Designing a minibinder against a DUF357 domain-containing protein

Target sequence: MDEKTRIEKDIIMFEENIKHINKKMLTNRQKKIVELASQYYEDTKYYTKKKDYFTAFGCVNYAHGLLDVILQTTTQRDEPYES

Starting binder sequence: PSRARRVLAFVESMYRGVEIVAEELGEEYRREAEAALDELLELAQRLVRRDPSLREDGGDPPDAGDLSDEERAEVQRILRRVNRAIARALRRLQ

Predicted starting complex, target first:
């Protein structure tokens, strides 16, 4: 599997995972984190088109890490809340 | 901007992202994530030093092909540490 294909798989995974974000449940800080993740996701697509796969790979992995923070915080139904 | 500058700018943007997330997850996360990002910065600087075409005055580097397996593995290892720091912080908040 070449690097472009690996990155494109990660792009598809990000698109699937972001569907699980309920924006109504986000605080302003959490919205900023999702916006940051989405920006890195768009950067991933941009750098993939430019064949800059090192930067694209870094961007997509960071985007996933940021999104995972929010998914763990907002979709955990048995997680205790910490206000 | 040259590829070297893009790589370093990308790493810098990740530090800014850590600050945002640390407001949510706390200072222990910040320290752990920044330690991992310090390693990513060293990797980026090492890559720039090893590949003079990334540093040369000559405009943008040529189209970068595939990442080396070593580059990919090291970036993934570092980012897994950031993700583990996130997971640890979430467990502390439970």
């Amino acid at each position: 599997m070449d690097e472009k294909t690996r990155i494109e798989k990660d792009i598809i995974m990000f698109e699937e995972n972001i569907k699980h974000i309920n924006k109504k449940m986000l605080t302003n800080r959490q919205k900023k984190i999702v916006e940051l993740a989405s920006q890195y996701y768009e950067d991933t697509k941009y750098y993939t088109k430019k064949k800059d796969y090192f930067t694209a790979f870094g961007c997509v992995n960071y985007a996933h890490g940021l999104l995972d923070v929010i998914l763990q915080t907002t979709t955990q139904r048995d997680e205790p809340y910490e206000s | 901007p040259s590829r070297a500058r893009r790589v370093l700018a990308f790493v810098e943007s990740m530090y800014r992202g850590v600050e945002i997330v640390a407001e949510e997850l706390g200072e222990e996360y910040r320290r752990e994530a920044e330690a991992a990002l310090d390693e990513l910065l060293e990797l980026a600087q090492r890559l720039v030093r090893r590949d003079p075409s990334l540093r040369e005055d000559g405009g943008d580097p040529p189209d970068a092909g595939d990442l080396s397996d070593e580059e990919r593995a090291e970036v993934q290892r570092i980012l897994r540490r950031v993700n583990r720091a996130i997971a640890r912080a979430l467990r502390r908040l439970q």

Every structure and every effect on binding described here comes from computation, with no experiment behind it.

Is the binder a worse binder after the substitution L67F? No, it is predicted to bind about the same. The binder's L67 lies in a loop against target F54 and F57, and phenylalanine meets the same rings. Extra bulk finds no new partner, so the starting design remains the parent sequence, the best so far and the basis for the next step.

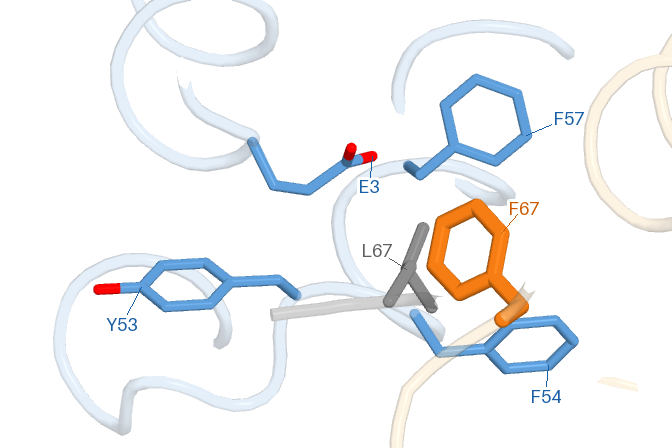
L67F near target F54 and F57, with the old side chain gray, the new one orange and target residues blue. In every panel, a dashed line is a polar contact in that particular model; the discussion ignores those that don't recur across predictions.

With S13D and L67A, does the binder become less sticky? No, it is modelled as about equally sticky. In the binder's first helix, aspartate keeps the serine's backbone hydrogen bond with target Y40 and adds packing there, but brings a negative charge close to target D43. Alanine at 67 still reaches target F54 but lets go of F57. Gains and losses may cancel, and neither substitution is kept.

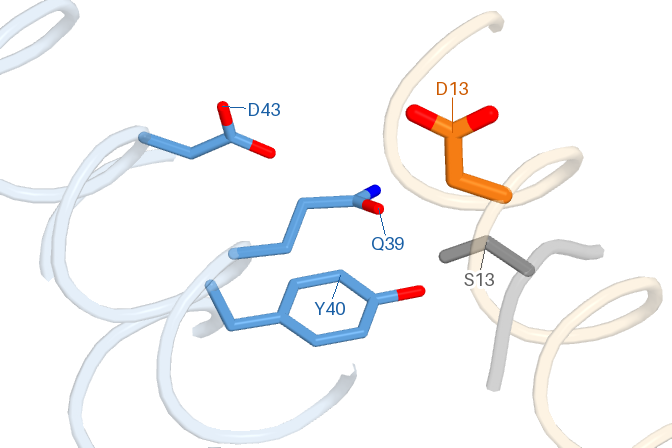
S13D with target Q39, Y40 and D43.

Do D63T and L93R enhance binding? No, predicted binding is essentially unaltered. Neither original residue has a lasting contact with the target. The loop threonine now rests against target Y53, and the neighboring binder P62 forms a backbone hydrogen bond with it. Arginine, near the end of the third helix, touches target R29, though their positive charges probably repel. The parent sequence stays.

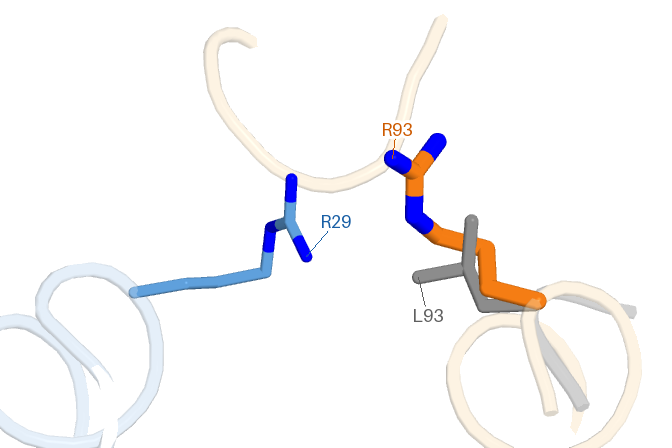
L93R beside target R29, with the old binder laid onto the new pose.

What is the impact of I20Q and R72V? Computed binding strength is about unchanged. Position 20, in the first helix, only grazes the target before and after. In the third helix, valine keeps the contact with target F57 and gives up the salt bridge to target E3, but it also removes a positive charge from beside target R6. That may be an even trade, and the pair is dropped.

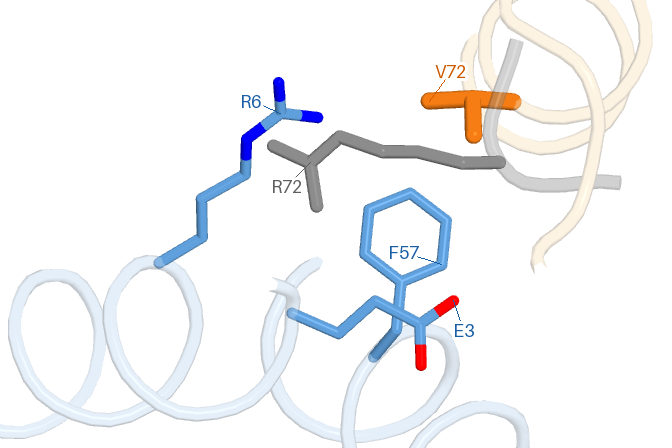
R72V with target E3, R6 and F57.

Does the D66N variant bind more tightly or more loosely than the parent sequence? Neither; it is expected to bind about as well. This loop aspartate only brushes target E3 and Y53, and asparagine brushes E3. Removing a charge so loosely engaged seems to matter little, so D66 stays.

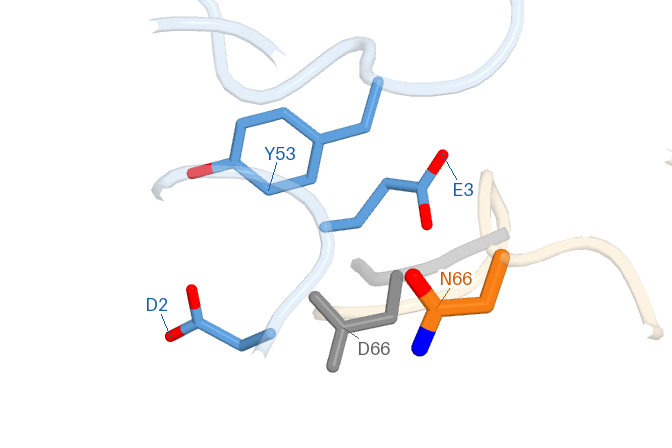
D66N with target D2, E3 and Y53.

Should we expect R3L to boost binding? Yes, a boost is predicted. Early in the first helix, arginine forms a salt bridge with target D52, whereas leucine lies against target F54. The binder settles into a different position, and its own R6 takes over the bridge to D52. The likely benefit is a new hydrophobic contact with the charge pairing preserved. R3L enters the parent sequence.

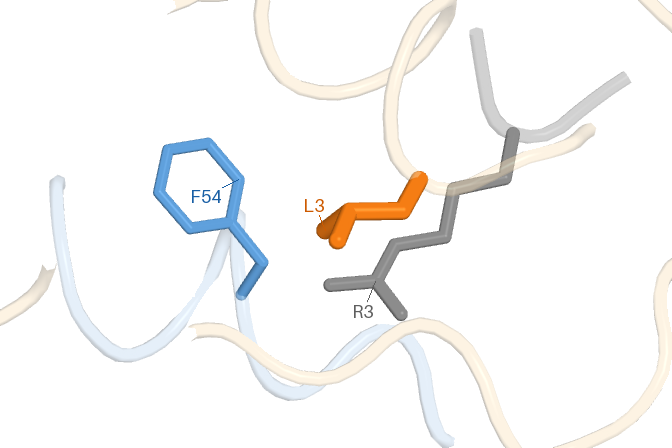
R3L beside target F54, with the old binder laid onto the new pose.

Is the binder worse after L79Q? Yes, it is predicted to bind worse. Leucine in the third helix sits against target N61 and Y62. Glutamine keeps N61 and hydrogen-bonds to the backbone of target G58, but leaves Y62. The binder also moves, and its E24 loses salt bridges to target R29 and K32. In this arrangement the new hydrogen bond apparently cannot repay those losses, and the substitution is set aside.

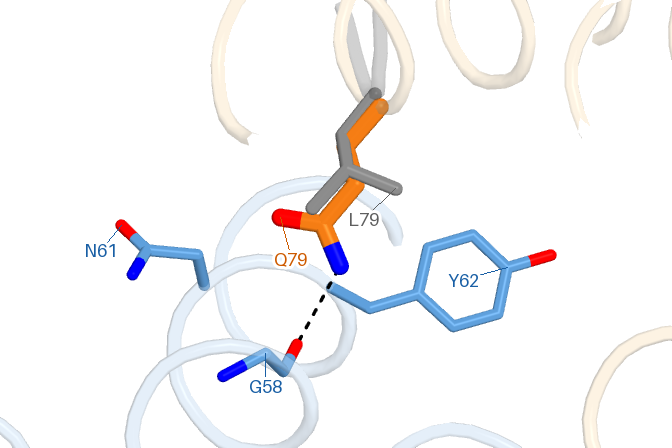
L79Q with target G58, N61 and Y62.

With E24I, does the binder become less sticky? Yes, less sticky, according to the prediction. Glutamate in the first helix pairs with the positive charges of target R29 and K32. Isoleucine can lie against target R29, Q30 and I33, but cannot make salt bridges. The binder repositions, and its R72 and V75 come away from target F57. This basic patch seems to prefer an acidic partner, so E24 stays.

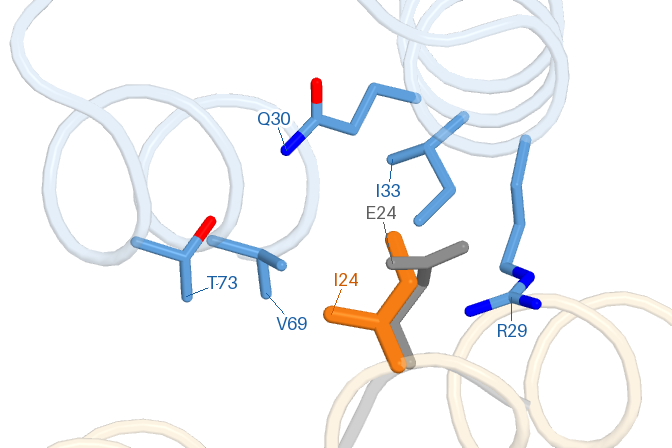
E24I with target R29, Q30, I33, V69 and T73, the old binder laid onto the new pose.

Does L93Q enhance binding? No, it reduces predicted binding. In the current parent sequence, L93 leans on target R29, and glutamine keeps that contact while adding a hydrogen bond. The local contacts therefore do not explain the decline. Farther away, binder Q76 loses its hydrogen bond to target N61 and binder L79 leaves target Y62, which may contribute. The leucine is retained.

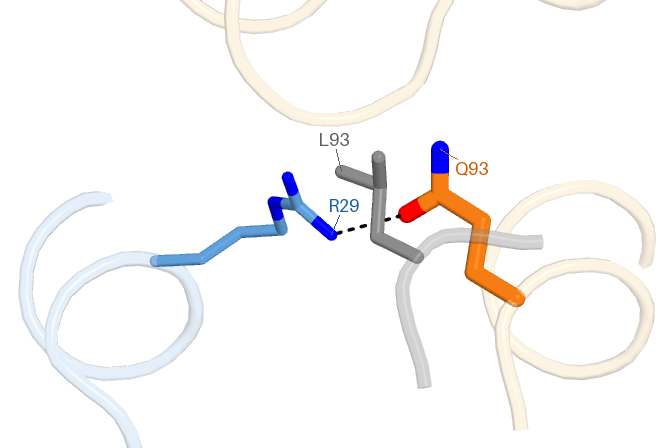
L93Q beside target R29.

What do R72K and Q76L do to binding strength? Computed binding strength increases. Both lie in the third helix. Lysine preserves the salt bridge to target E3 and the contact with F57, without the arginine's close approach to target R6. Leucine trades the glutamine's hydrogen bond to target N61 for packing against it, and offers F57 a more hydrophobic neighbor. Less repulsion and better packing are both plausible causes, but we cannot separate them. Both substitutions join the parent sequence.

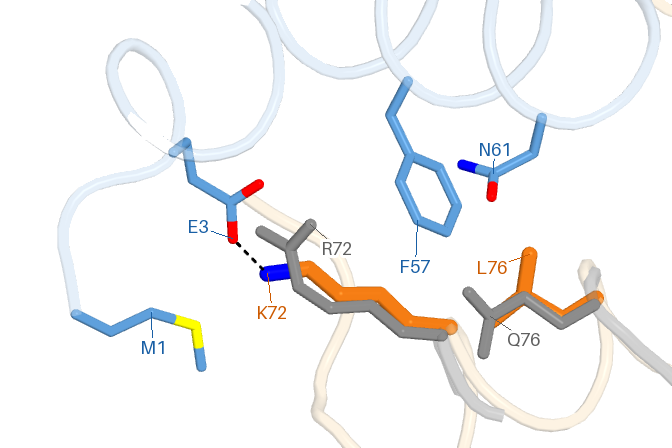
R72K and Q76L with target M1, E3, F57 and N61.

Does the G17D variant bind more tightly or more loosely? Much more tightly, the prediction says. Glycine in the first helix has no side chain to offer and no lasting contact. Aspartate fits against target L36, Y40 and Y62 and hydrogen-bonds to both tyrosines, whose hydroxyl groups make good donors for a carboxylate. The binder reseats itself: its F10 moves from target F54 to Y40 and Y62, and its R6 meets target Y47. Filling an empty spot with a matching polar group probably drives the gain, and G17D is carried forward.

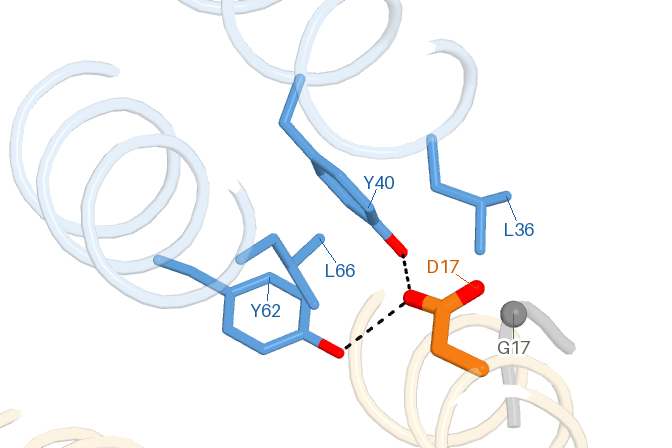
G17D with target L36, Y40, Y62 and L66.

Should we expect R6M and L90H to boost binding? No, a steep decline is predicted. In the parent sequence, binder R6 lies along target Y47 and forms a salt bridge with D52, while binder L90, in the third helix, rests on target D68, V69 and Q72. Methionine removes the charge, and histidine puts a polar ring in the leucine's place. The variant cannot be placed reliably on the target, so we have no new contacts to read and cannot assign blame. Both are rejected.

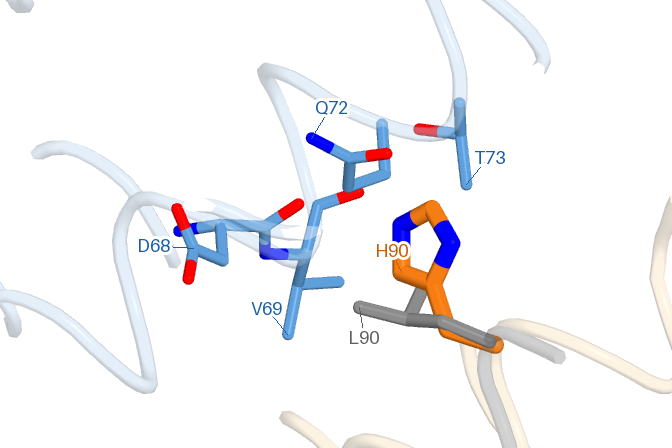
L90H with target D68, V69, Q72 and T73, the variant laid onto the earlier design's pose.

Is the binder worse after L67E and K72F? Yes, it is predicted to bind far worse. Binder L67 and K72 both touch target F54 by this step. Glutamate would put a charge beside that ring, and phenylalanine would replace a flexible chain with rigid bulk. Either might disrupt the site, but with no trustworthy model of this complex, that remains conjecture. The parent sequence is unchanged.

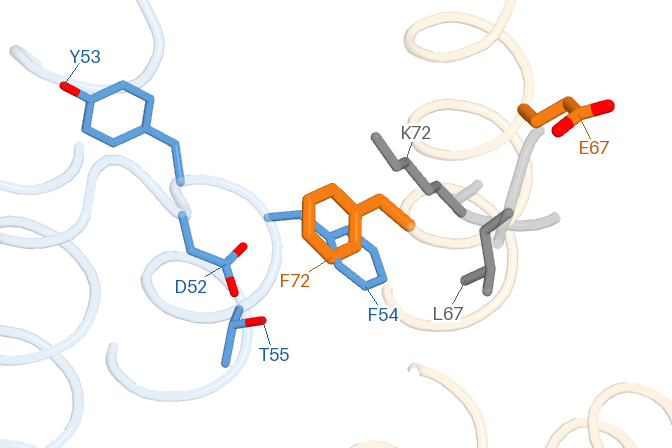
K72F and L67E with target D52, Y53, F54 and T55, the variant laid onto the earlier design's pose.

With S13V and I20L, does the binder become less sticky? No, it comes out about equally sticky in the model. Valine gives up the serine's hydrogen bond and only skims target Y40, while leucine loses the isoleucine's contacts with target K32 and I33. The binder slides, bringing its V7 and F10 back to target F54, which may compensate. Neither substitution is kept.

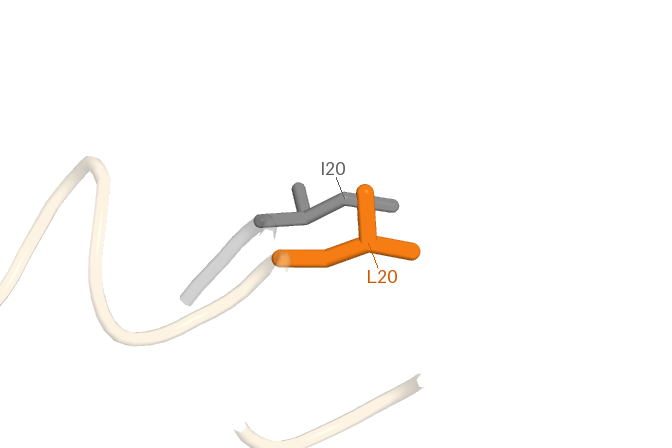
I20L, with the old binder laid onto the new pose and no target residue close enough to be drawn.

Do G59D and L79Q enhance binding? Yes, they enhance predicted binding. Loop position 59 has no persistent target contact as either residue, and position 79 now merely grazes target G58, whether leucine or glutamine. Elsewhere, binder V7 gains contact with target F54 and binder S13 lies closer against Y40, but the substituted residues' own contacts do not explain the gain. Recall that L79Q alone was unfavorable when the leucine touched target N61 and Y62; there may be less to lose now. Both are carried forward, with the credit unassigned.

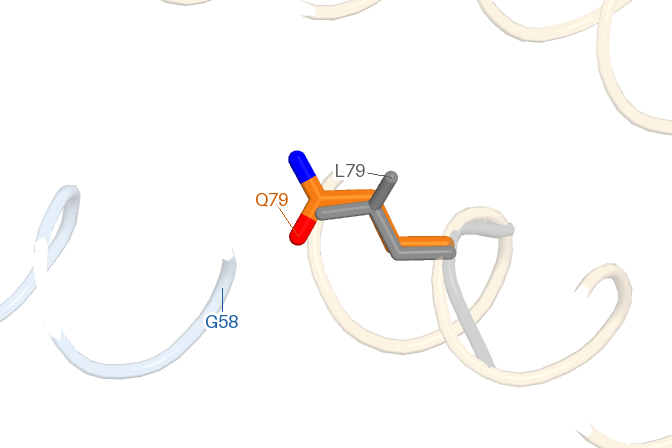
L79Q beside target G58.

What is the impact of L90T? Predicted binding strength is about the same. The smaller threonine keeps target Q72 but no longer reaches D68 or V69. Meanwhile binder I86 meets target Y62 and binder L93 meets target T73, perhaps making up the difference. Position 90 thus tolerates a small polar residue, though the parent sequence keeps leucine.

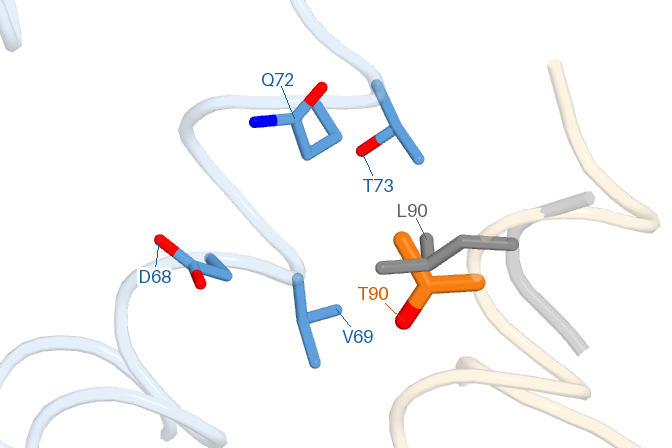
L90T with target D68, V69, Q72 and T73.

Does the V7A variant bind more tightly or more loosely? Neither; it is computed to bind about as well. Valine in the first helix touches target F54, and alanine falls short of it. Other binder residues also surround that ring, which may make this contact dispensable. V7 stays.

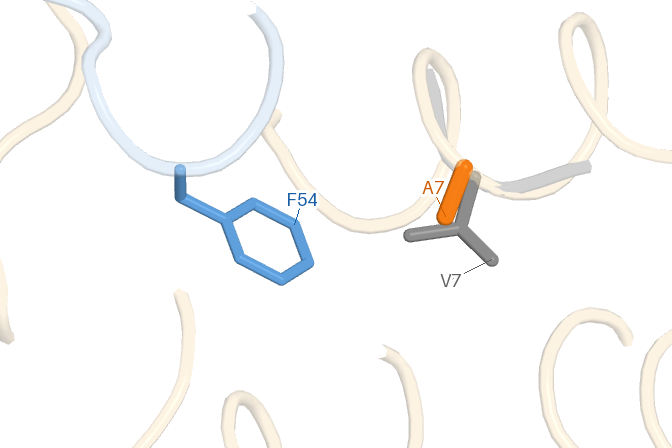
V7A beside target F54.

The best design carries R3L, G17D, G59D, R72K, Q76L and L79Q. It is predicted to bind far better than the starting design, and its interface is modelled with confidence.

Final binder sequence: PSLARRVLAFVESMYRDVEIVAEELGEEYRREAEAALDELLELAQRLVRRDPSLREDGDDPPDAGDLSDEEKAEVLRIQRRVNRAIARALRRLQ

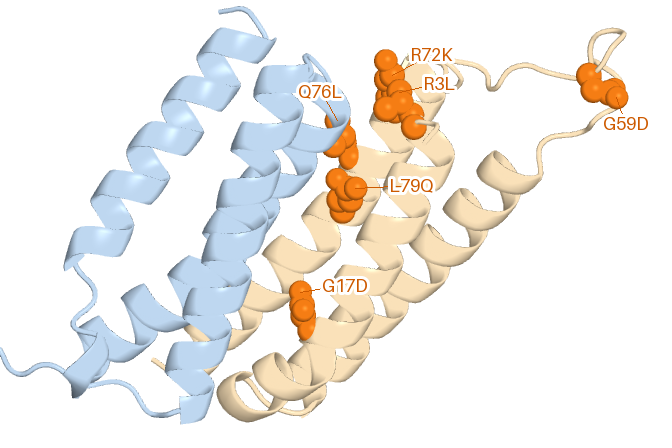
The whole final complex, with the target pale blue, the binder pale orange and the side chains that differ from the start as orange spheres.

So what does this target want from a binder? The predictions favor, most clearly, a short hydrogen-bond acceptor at binder position 17, where aspartate engages target Y40 and Y62, with binder F10, S13 and M14 nearby. Around target F54 and F57 they favor nonpolar surface, supplied by binder L3, V7, L67, V75, L76 and the chain of K72, although positions 7 and 67 each tolerated alanine in a variant. They also favor complementary charges on either side: binder E24 facing target R29, and probably binder R6 facing target D52. Along the third helix, binder V82, N83, I86 and L90 cover the target from N61 to Q72, with some latitude at position 90.

The predictions argue against leaving position 17 as glycine, making position 24 hydrophobic, putting glutamine at 93, or combining R6M with L90H or L67E with K72F. They also caution that an added hydrogen bond need not help, and that a substitution such as L79Q has to be judged in the sequence and binding arrangement where it is made.